# Side-chain replacements in a minibinder for a MarR family regulator

The target was a MarR family transcriptional regulator from Roseomonas nepalensis.

Target sequence: MPLQGTPDEFVLLLHKTIMVIIRHNGPNLTARQLGVFLRVYVYAEPQTGTDLALALNVHKGIISRALDRLEEAELIRREPNPDNYRSVLAGRTVRGTALFREIRQIISEVAANL

Starting minibinder: SLDEEQDKLEDAILLLIVEAKAEIQRLRKAGDEEEAEEAAKYYWKRFIKLAKMLKKVLEEKRKQ

Here is the predicted structure of the unmutated complex.
């Protein structure tokens, strides 16, 4: 699937295309919210807000607001941290897992048309 | 298995897209336009490589 334009425009176009498809089939997520969502779902290990802030190189307040929006959309669930105490984990939901599978299917369709 | 390889490649591509957007945006916000352009070329090459690998896995699965 060769796209016209620079590599930078290609990466942004692919990201925007994925976001448009998600908005059509689900809640309207900002690019930030989508990034946080994907980070939660791509890693096998549960993620804390601190983990996400470090990984995405943004302030924890930004992560907290993104997680609030995702939880409102039922795409993640905050869960107790077994190591405990003062932190929570960004957990998966049935609806979030279904959305993640749809996104993976889009990636496969893009790859198949290269 | 081919199913496991497909899952790993899809996850790698998704992670690559998220990281590319964050890094390129960060560099441009910092005024590092030349570095942002080089990062875009790097991520594009990696995306194409992973996508071609995924395409091969999908073609092998269709043969079964």
């Amino acid at each position: 699937m060769p796209l016209q334009g620079t590599p930078d425009e290609f990466v942004l176009l692919l990201h925007k295309t994925i976001m448009v498809i998600i908005r059509h089939n689900g809640p309207n997520l900002t690019a930030r919210q989508l990034g946080v969502f994907l980070r939660v779902y791509v890693y096998a290990e549960p993620q804390t807000g601190t983990d996400l802030a470090l990984a995405l190189n943004v302030h924890k307040g930004i992560i907290s607001r993104a997680l609030d929006r995702l939880e409102e959309a039922e795409l993640i669930r905050r869960e107790p941290n077994p190591d405990n105490y003062r932190s929570v984990l960004a957990g998966r939901t049935v609806r979030g897992t279904a959305l993640f599978r749809e996104i993976r299917q889009i990636i496969s369709e893009v790859a198949a048309n290269l | 298995s081919l199913d496991e390889e497909q899952d790993k490649l899809e996850d790698a591509i998704l992670l690559l897209i998220v990281e590319a957007k964050a890094e390129i945006q960060r560099l441009r916000k910092a005024g590092d336009e030349e570095e942002a352009e080089e990062a875009a070329k790097y991520y594009w090459k990696r995306f194409i490589k992973l996508a071609k690998m995924l395409k091969k896995v999908l073609e092998e699965k269709r043969k079964q």

Every structure and binding effect described here was computed rather than measured, and could be mistaken.

## D7Y and K55E

The first candidate combined D7Y in the binder's first helix with K55E in its second, and predicted binding was reduced. One replacement removed a negative charge and the other reversed a positive one. Neither design settled reliably on the target, so contacts could not explain the difference. The starting design remained the parent, the sequence on which the next replacements were made.

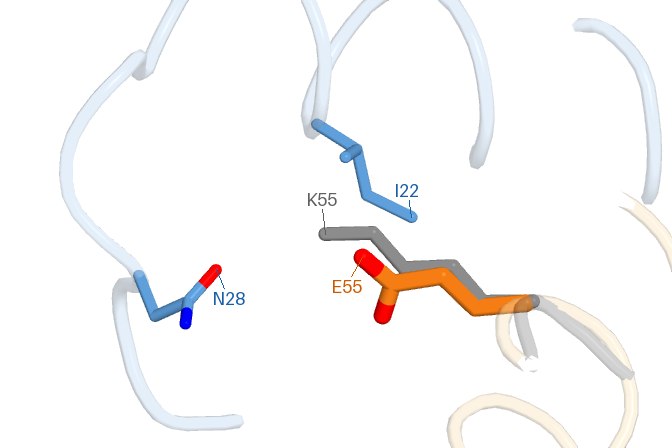
K55E near target I22 and N28, with the old binder laid onto the new pose, the old side chain gray, the new one orange and target residues blue. Throughout, dashed lines are the polar contacts of just the one model drawn; the text counts only contacts that most of the models share.

## I13L and E19D

With I13L and E19D, both in the first helix, predicted affinity rose sharply. A well-defined binding arrangement now appeared: binder L13 rested against target I107, and binder D19 formed a salt bridge with target R39.

These were conservative replacements, but leucine branches farther from the backbone than isoleucine and generally suits helices better, while aspartate holds its charge closer in than glutamate. Either might have improved the fit. This candidate became the parent.

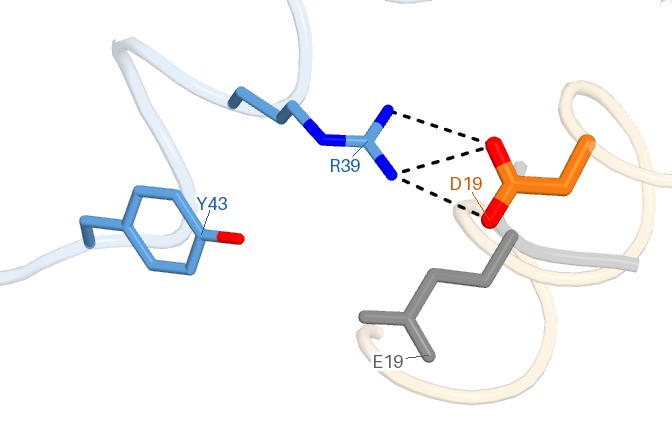
E19D beside target R39 and Y43.

## D7Y and L13I

Pairing D7Y with the reversal L13I, again in the first helix, put the candidate far behind in the prediction. In the parent, binder D7 had made a salt bridge with target R104, and binder L13 had met target I107. The candidate had no dependable placement. Tyrosine could not supply the charge, and isoleucine may have fitted poorly, but the two effects could not be separated.

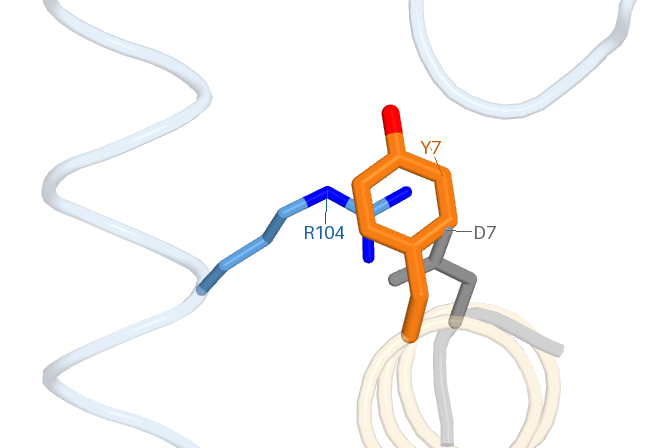
D7Y beside target R104.

## D11A and Y43R

Predicted binding was greatly reduced by D11A in the first helix and Y43R in the second. Binder D11 had lain against target V42 and paired with target R104; alanine kept only the V42 contact. Binder Y43 had grazed target F10, whereas arginine found no lasting partner. Binder D7 also stopped packing against target R104, and binder K55 against target A112. Losing an acidic partner for R104 was one plausible cause.

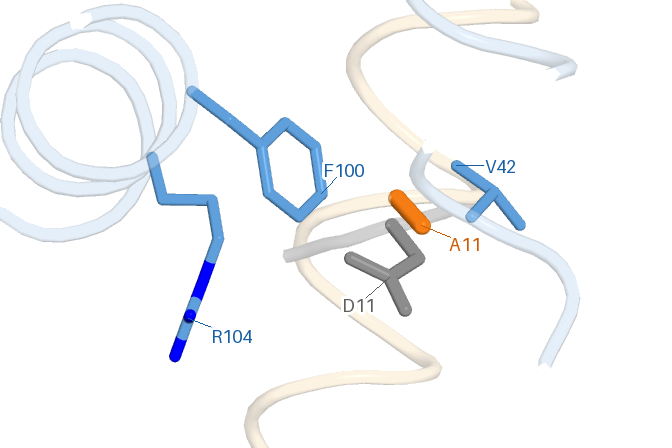
D11A with target V42, F100 and R104.

## L15I and K55Q

The next candidate carried L15I in the first helix and K55Q in the second, and its predicted affinity fell steeply. Binder L15 had nestled against target R39 and V42, while binder K55 had touched target A112 and hydrogen-bonded to the backbone of target L114. The model could no longer place the binder with confidence. Isoleucine's different branching, or glutamine's shorter, uncharged side chain, may have been responsible.

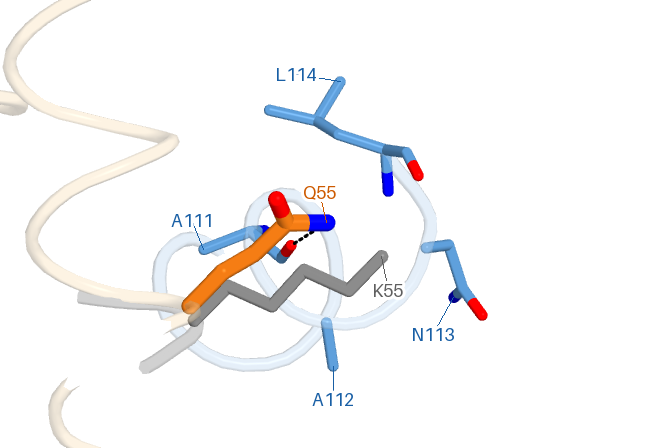
K55Q near target A111, A112, N113 and L114.

## D7Y and L54V

D7Y, this time with L54V in the second helix, came out well behind in the prediction. Binder Y7 still leaned on target R104, but without the salt bridge. Binder L54 had covered target S108 and A111, and the shorter valine reached only A111.

Binder L14 also lost contact with target R104. A new hydrogen bond from binder Q6 to target S108, and packing of binder A51 against target L114, evidently did not compensate.

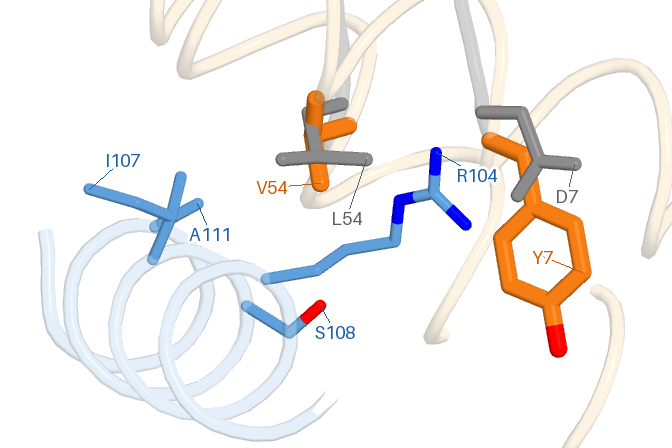
L54V and D7Y with target R104, I107, S108 and A111.

## L15A and W44F

Shrinking a side chain in each helix, with L15A and W44F, greatly reduced predicted binding. Binder L15 had contacted target R39 and V42, and binder W44 had rested on target L3 and F10. No trustworthy arrangement remained. Alanine offered much less nonpolar surface, and phenylalanine a smaller but still rigid ring, so either contact may have suffered.

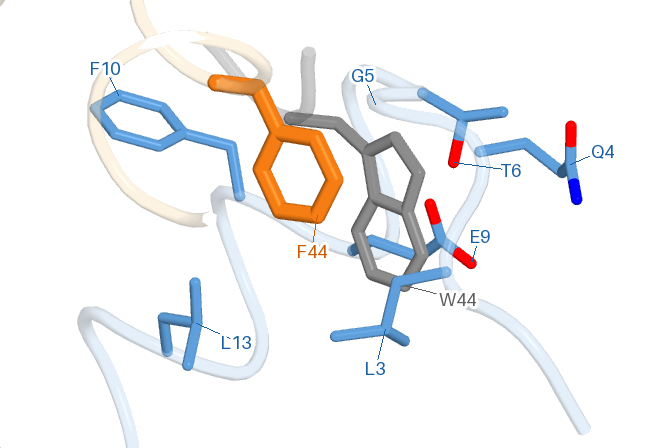
W44F among target residues including L3, G5, T6 and F10.

## D19E and Y43F

Predicted affinity dropped a long way with D19E in the first helix and Y43F in the second. The parent had a salt bridge from binder D19 to target R39, and only a glancing contact from binder Y43 to target F10. The candidate's position was uncertain. Glutamate kept the charge, so perhaps its extra length mattered, though the loss of tyrosine's hydroxyl could not be excluded.

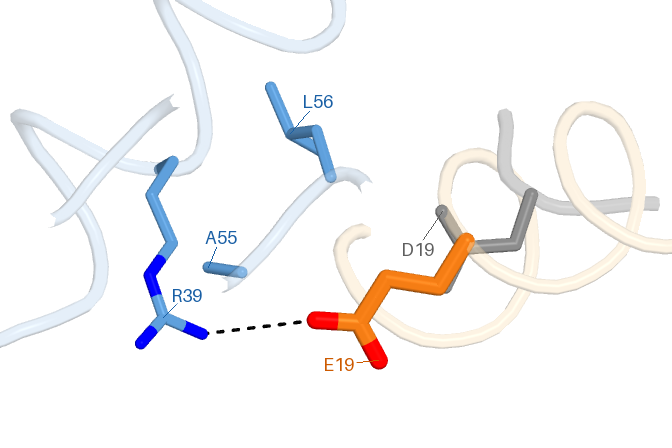
D19E near target R39, A55 and L56.

## L15A and D19Y

L15A and D19Y, a turn apart in the first helix, left the candidate far behind in the prediction, with no settled binding mode. Both original residues had engaged target R39: leucine by packing, which extended to target V42, and aspartate by charge. Removing both kinds of complementarity at one arginine probably contributed.

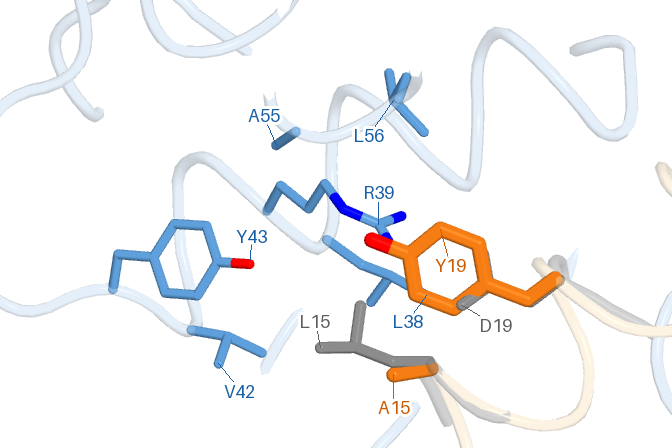
L15A and D19Y, with the candidate laid onto the parent's pose near target L38, R39, V42 and Y43.

## I17P and Y43F

When I17P in the first helix accompanied Y43F in the second, predicted binding was heavily reduced. Binder I17 had packed against target L14, and binder Y43 had brushed target F10; now the binder could not be reliably located. Proline lacks the backbone NH needed for helical hydrogen bonding, which made it a natural suspect, although it was not tested alone.

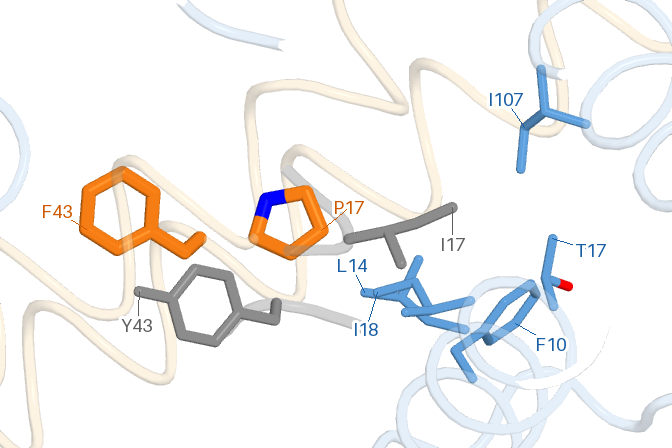
I17P and Y43F with target F10, L14, T17, I18 and I107.

## V18A and I24S

A large fall in predicted affinity followed V18A and I24S in the first helix. Binder V18 had fitted against target L34, G35 and L38, while binder I24 had no persistent target contact. The candidate lacked a convincing placement. Glycine leaves room on a helix surface for an incoming side chain, and alanine may have underfilled that hollow. Serine could also have weakened the binder's own helix.

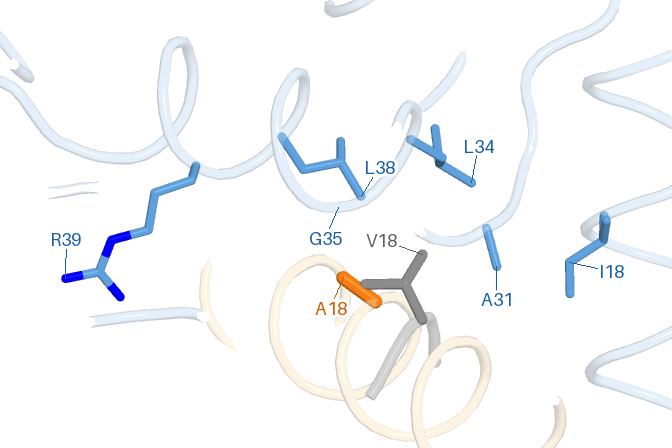
V18A facing target A31, L34, G35 and L38.

## A51E and K52Q

The neighboring second-helix replacements A51E and K52Q came out far behind in the prediction. Binder A51 had only skimmed target A111 and L114, and binder K52 had no regular partner on the target, yet the defined arrangement disappeared. Light contact need not mean spare room: glutamate may have brought bulk and charge into a tight, nonpolar space.

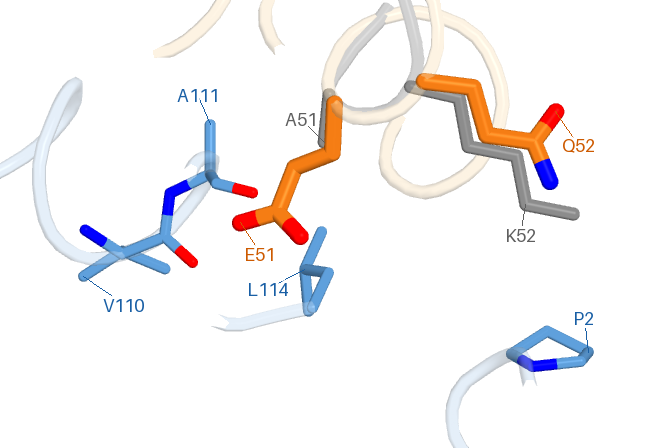
A51E and K52Q, with the candidate laid onto the parent's pose near target P2, V110, A111 and L114.

## D19E and W44F

Combining D19E in the first helix with W44F in the second sharply reduced predicted binding. The parent had linked binder D19 to target R39, and binder W44 to target L3 and F10; the candidate had no clear position. Each replacement had already appeared in an unfavorable pair, which cast suspicion on both without isolating either.

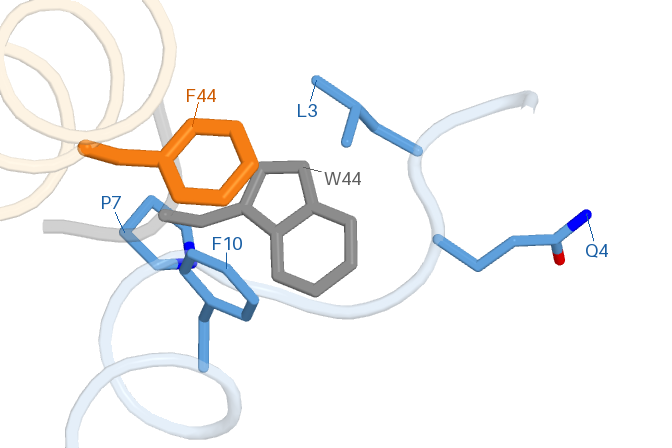
W44F near target L3, Q4, P7 and F10.

## K21H and I48Y

With K21H in the first helix and I48Y in the second, predicted binding was improved. Binder K21 had stretched across target H15, I18 and A31, whereas histidine sat against target L12 and H15. Binder I48 had packed on target L3, while tyrosine just reached target L114. Binder K55 gained contact with target A111.

A compact, mostly neutral ring might have suited this largely nonpolar patch better than lysine, but the contacts offered no clear explanation. Both replacements were carried into the new parent.

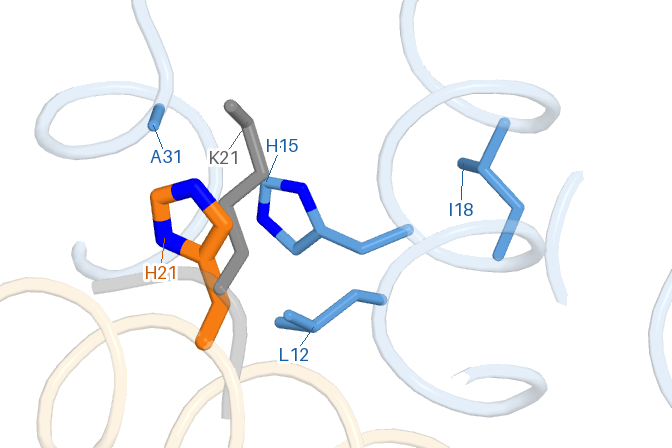
K21H with target L12, H15, I18 and A31.

## D7E and W44M

Predicted affinity rose with D7E in the first helix and W44M in the second. Like aspartate, binder E7 packed against target R104 and formed a salt bridge with it. Binder W44 had been touching target P7 and F10, and methionine extended this to target G5 and T6, perhaps because a flexible chain could follow the surface more closely than a ring.

The binder also shifted. Its L15 gained target L38, and its V18 gained target L34 and L38. Meanwhile, binder E10 lost a salt bridge to target R104, binder I17 left target H15, and binder H21 left target L12. Neither replacement could take sole credit, and the pair became part of the parent.

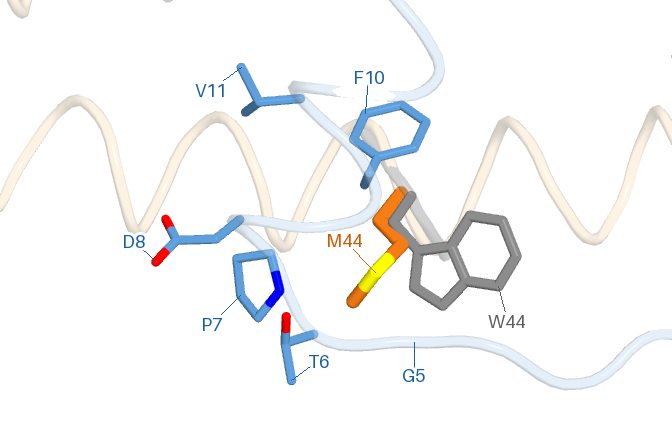
W44M with target G5, T6, P7 and F10.

## R28K and A51Y

R28K in the first helix and A51Y in the second sent predicted affinity steeply down. Binder R28 had formed a salt bridge with target D8 and lain against target V11, while binder A51 had lightly touched target A111 and L114. No reliable arrangement survived. Lysine kept the charge but lacked arginine's reach and broad hydrogen-bonding tip. Tyrosine, like the earlier glutamate, may have been too large for position 51.

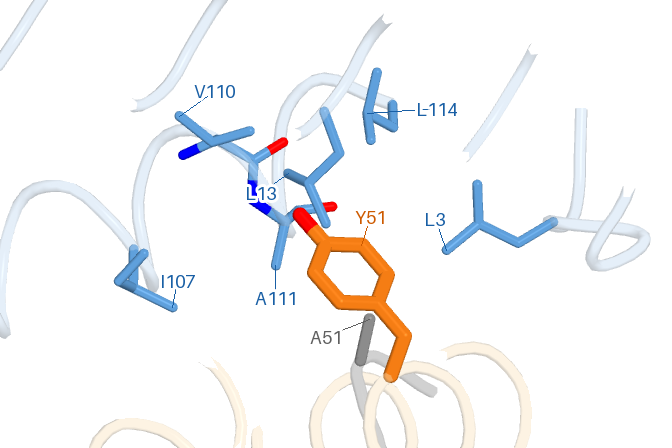
A51Y among target L3, L13, I107, V110, A111 and L114.

## I17A and Y48V

The candidate with I17A in the first helix and Y48V in the second came out behind in the prediction. Binder I17 had packed against target L14 and T17, but alanine only grazed target L14 and I18. Binder Y48, in the shifted parent, had spanned target P2, Q4 and L114; valine merely brushed target L3. Binder F47 traded target L13 for I107. Thinner packing at both replaced positions was a likely explanation.

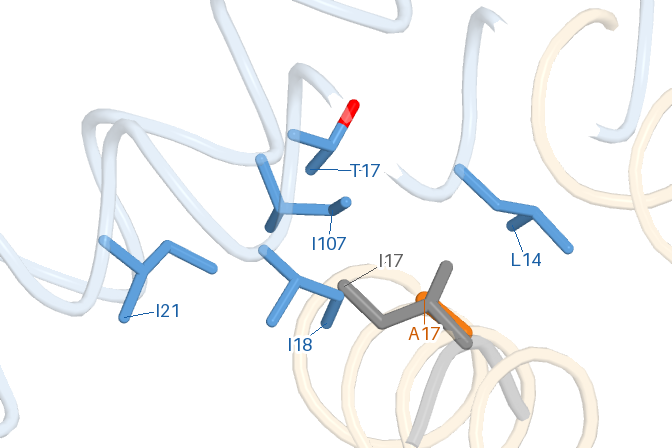
I17A near target L14, T17, I18 and I21.

## L13F and K41W

Introducing aromatic rings with L13F in the first helix and K41W in the second greatly reduced predicted binding. Binder L13 had met target I107, and binder K41 had rested on target P7. The candidate could not be placed with any assurance. Either ring may have crowded a contact already served by a slimmer side chain.

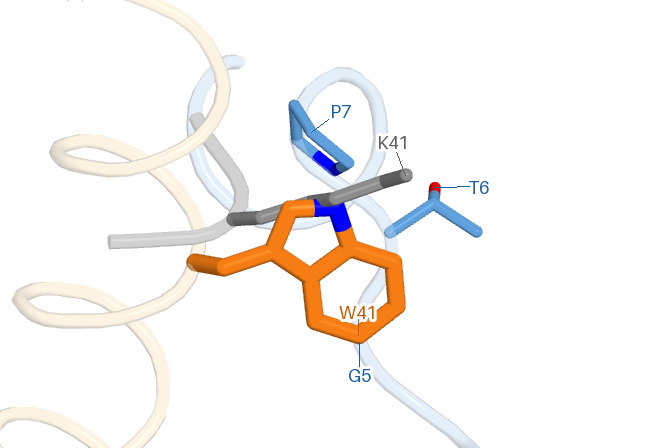
K41W beside target G5, T6 and P7.

## E10K and L54E

With E10K in the first helix and L54E in the second, the candidate finished far behind in the prediction, without a defined binding mode. Binder E10 had packed against target R104, I107 and S108, hydrogen-bonding to the serine. Binder L54 had covered target S108 and A111. Lysine may have been repelled by R104, and glutamate was probably a poor substitute for leucine's nonpolar surface.

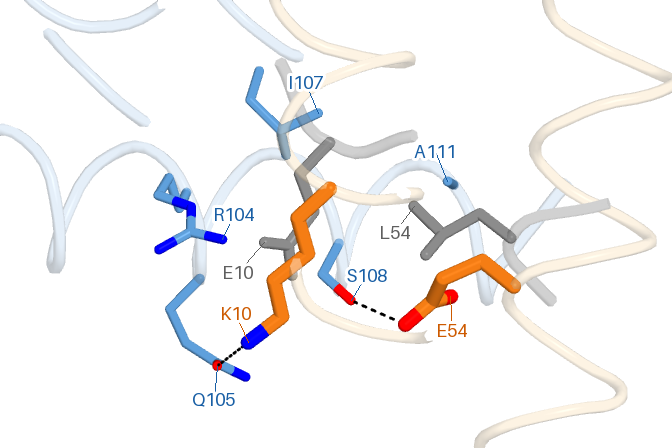
E10K and L54E with target R104, Q105, I107, S108 and A111.

## The resulting design

The best design overall came from the D7E and W44M candidate, which also carried I13L, E19D, K21H and I48Y. Its predicted binding was greatly improved over the start, and its interface was modelled with confidence.

Final sequence: SLDEEQEKLEDALLLLIVDAHAEIQRLRKAGDEEEAEEAAKYYMKRFYKLAKMLKKVLEEKRKQ

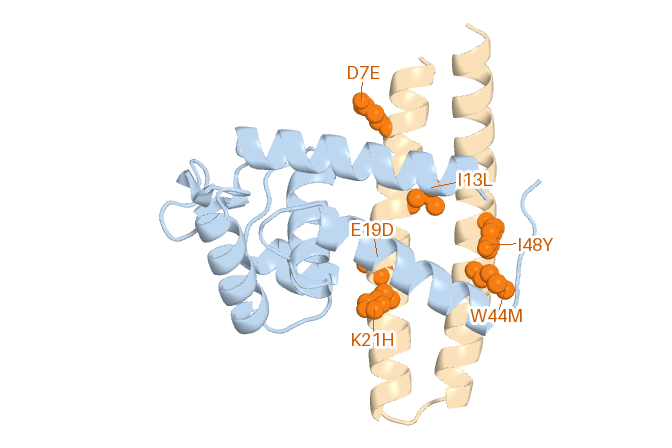
The final complex, with the target pale blue, the binder pale orange and side chains differing from the start as orange spheres.

## What the predictions favored

Because replacements came in pairs, these preferences were inferences. The predictions favored an aliphatic face on the binder's first helix: L13 against target I107, L14 against target L38, I103 and I107, L15 against target L38 and V42, I17 against target L14, and V18 over target G35. Binder H21 lay alongside, on target I18.

Complementary charges flanked that face. Acidic binder residues 7 and 11 paired with target R104, binder D19 with target R39, and binder R28 with target D8. Binder E10 added a hydrogen bond to target S108.

On the second helix, the preferred residues were flexible M44 against target P7 and F10, aromatic F47 on target F10 and L13, and Y48 spanning both ends of the target chain. Small A51, nonpolar L54 and long, basic K55 served the target's C-terminal stretch from S108 to L114.

The predictions argued against removing or reversing the acidic charges near target R104 and R39, trimming the aliphatic face, putting proline in the first helix, or adding bulk at binder positions 13, 41 and 51. Even conservative replacements accompanied large changes, so side-chain length and branching appeared to matter alongside charge and hydrophobicity.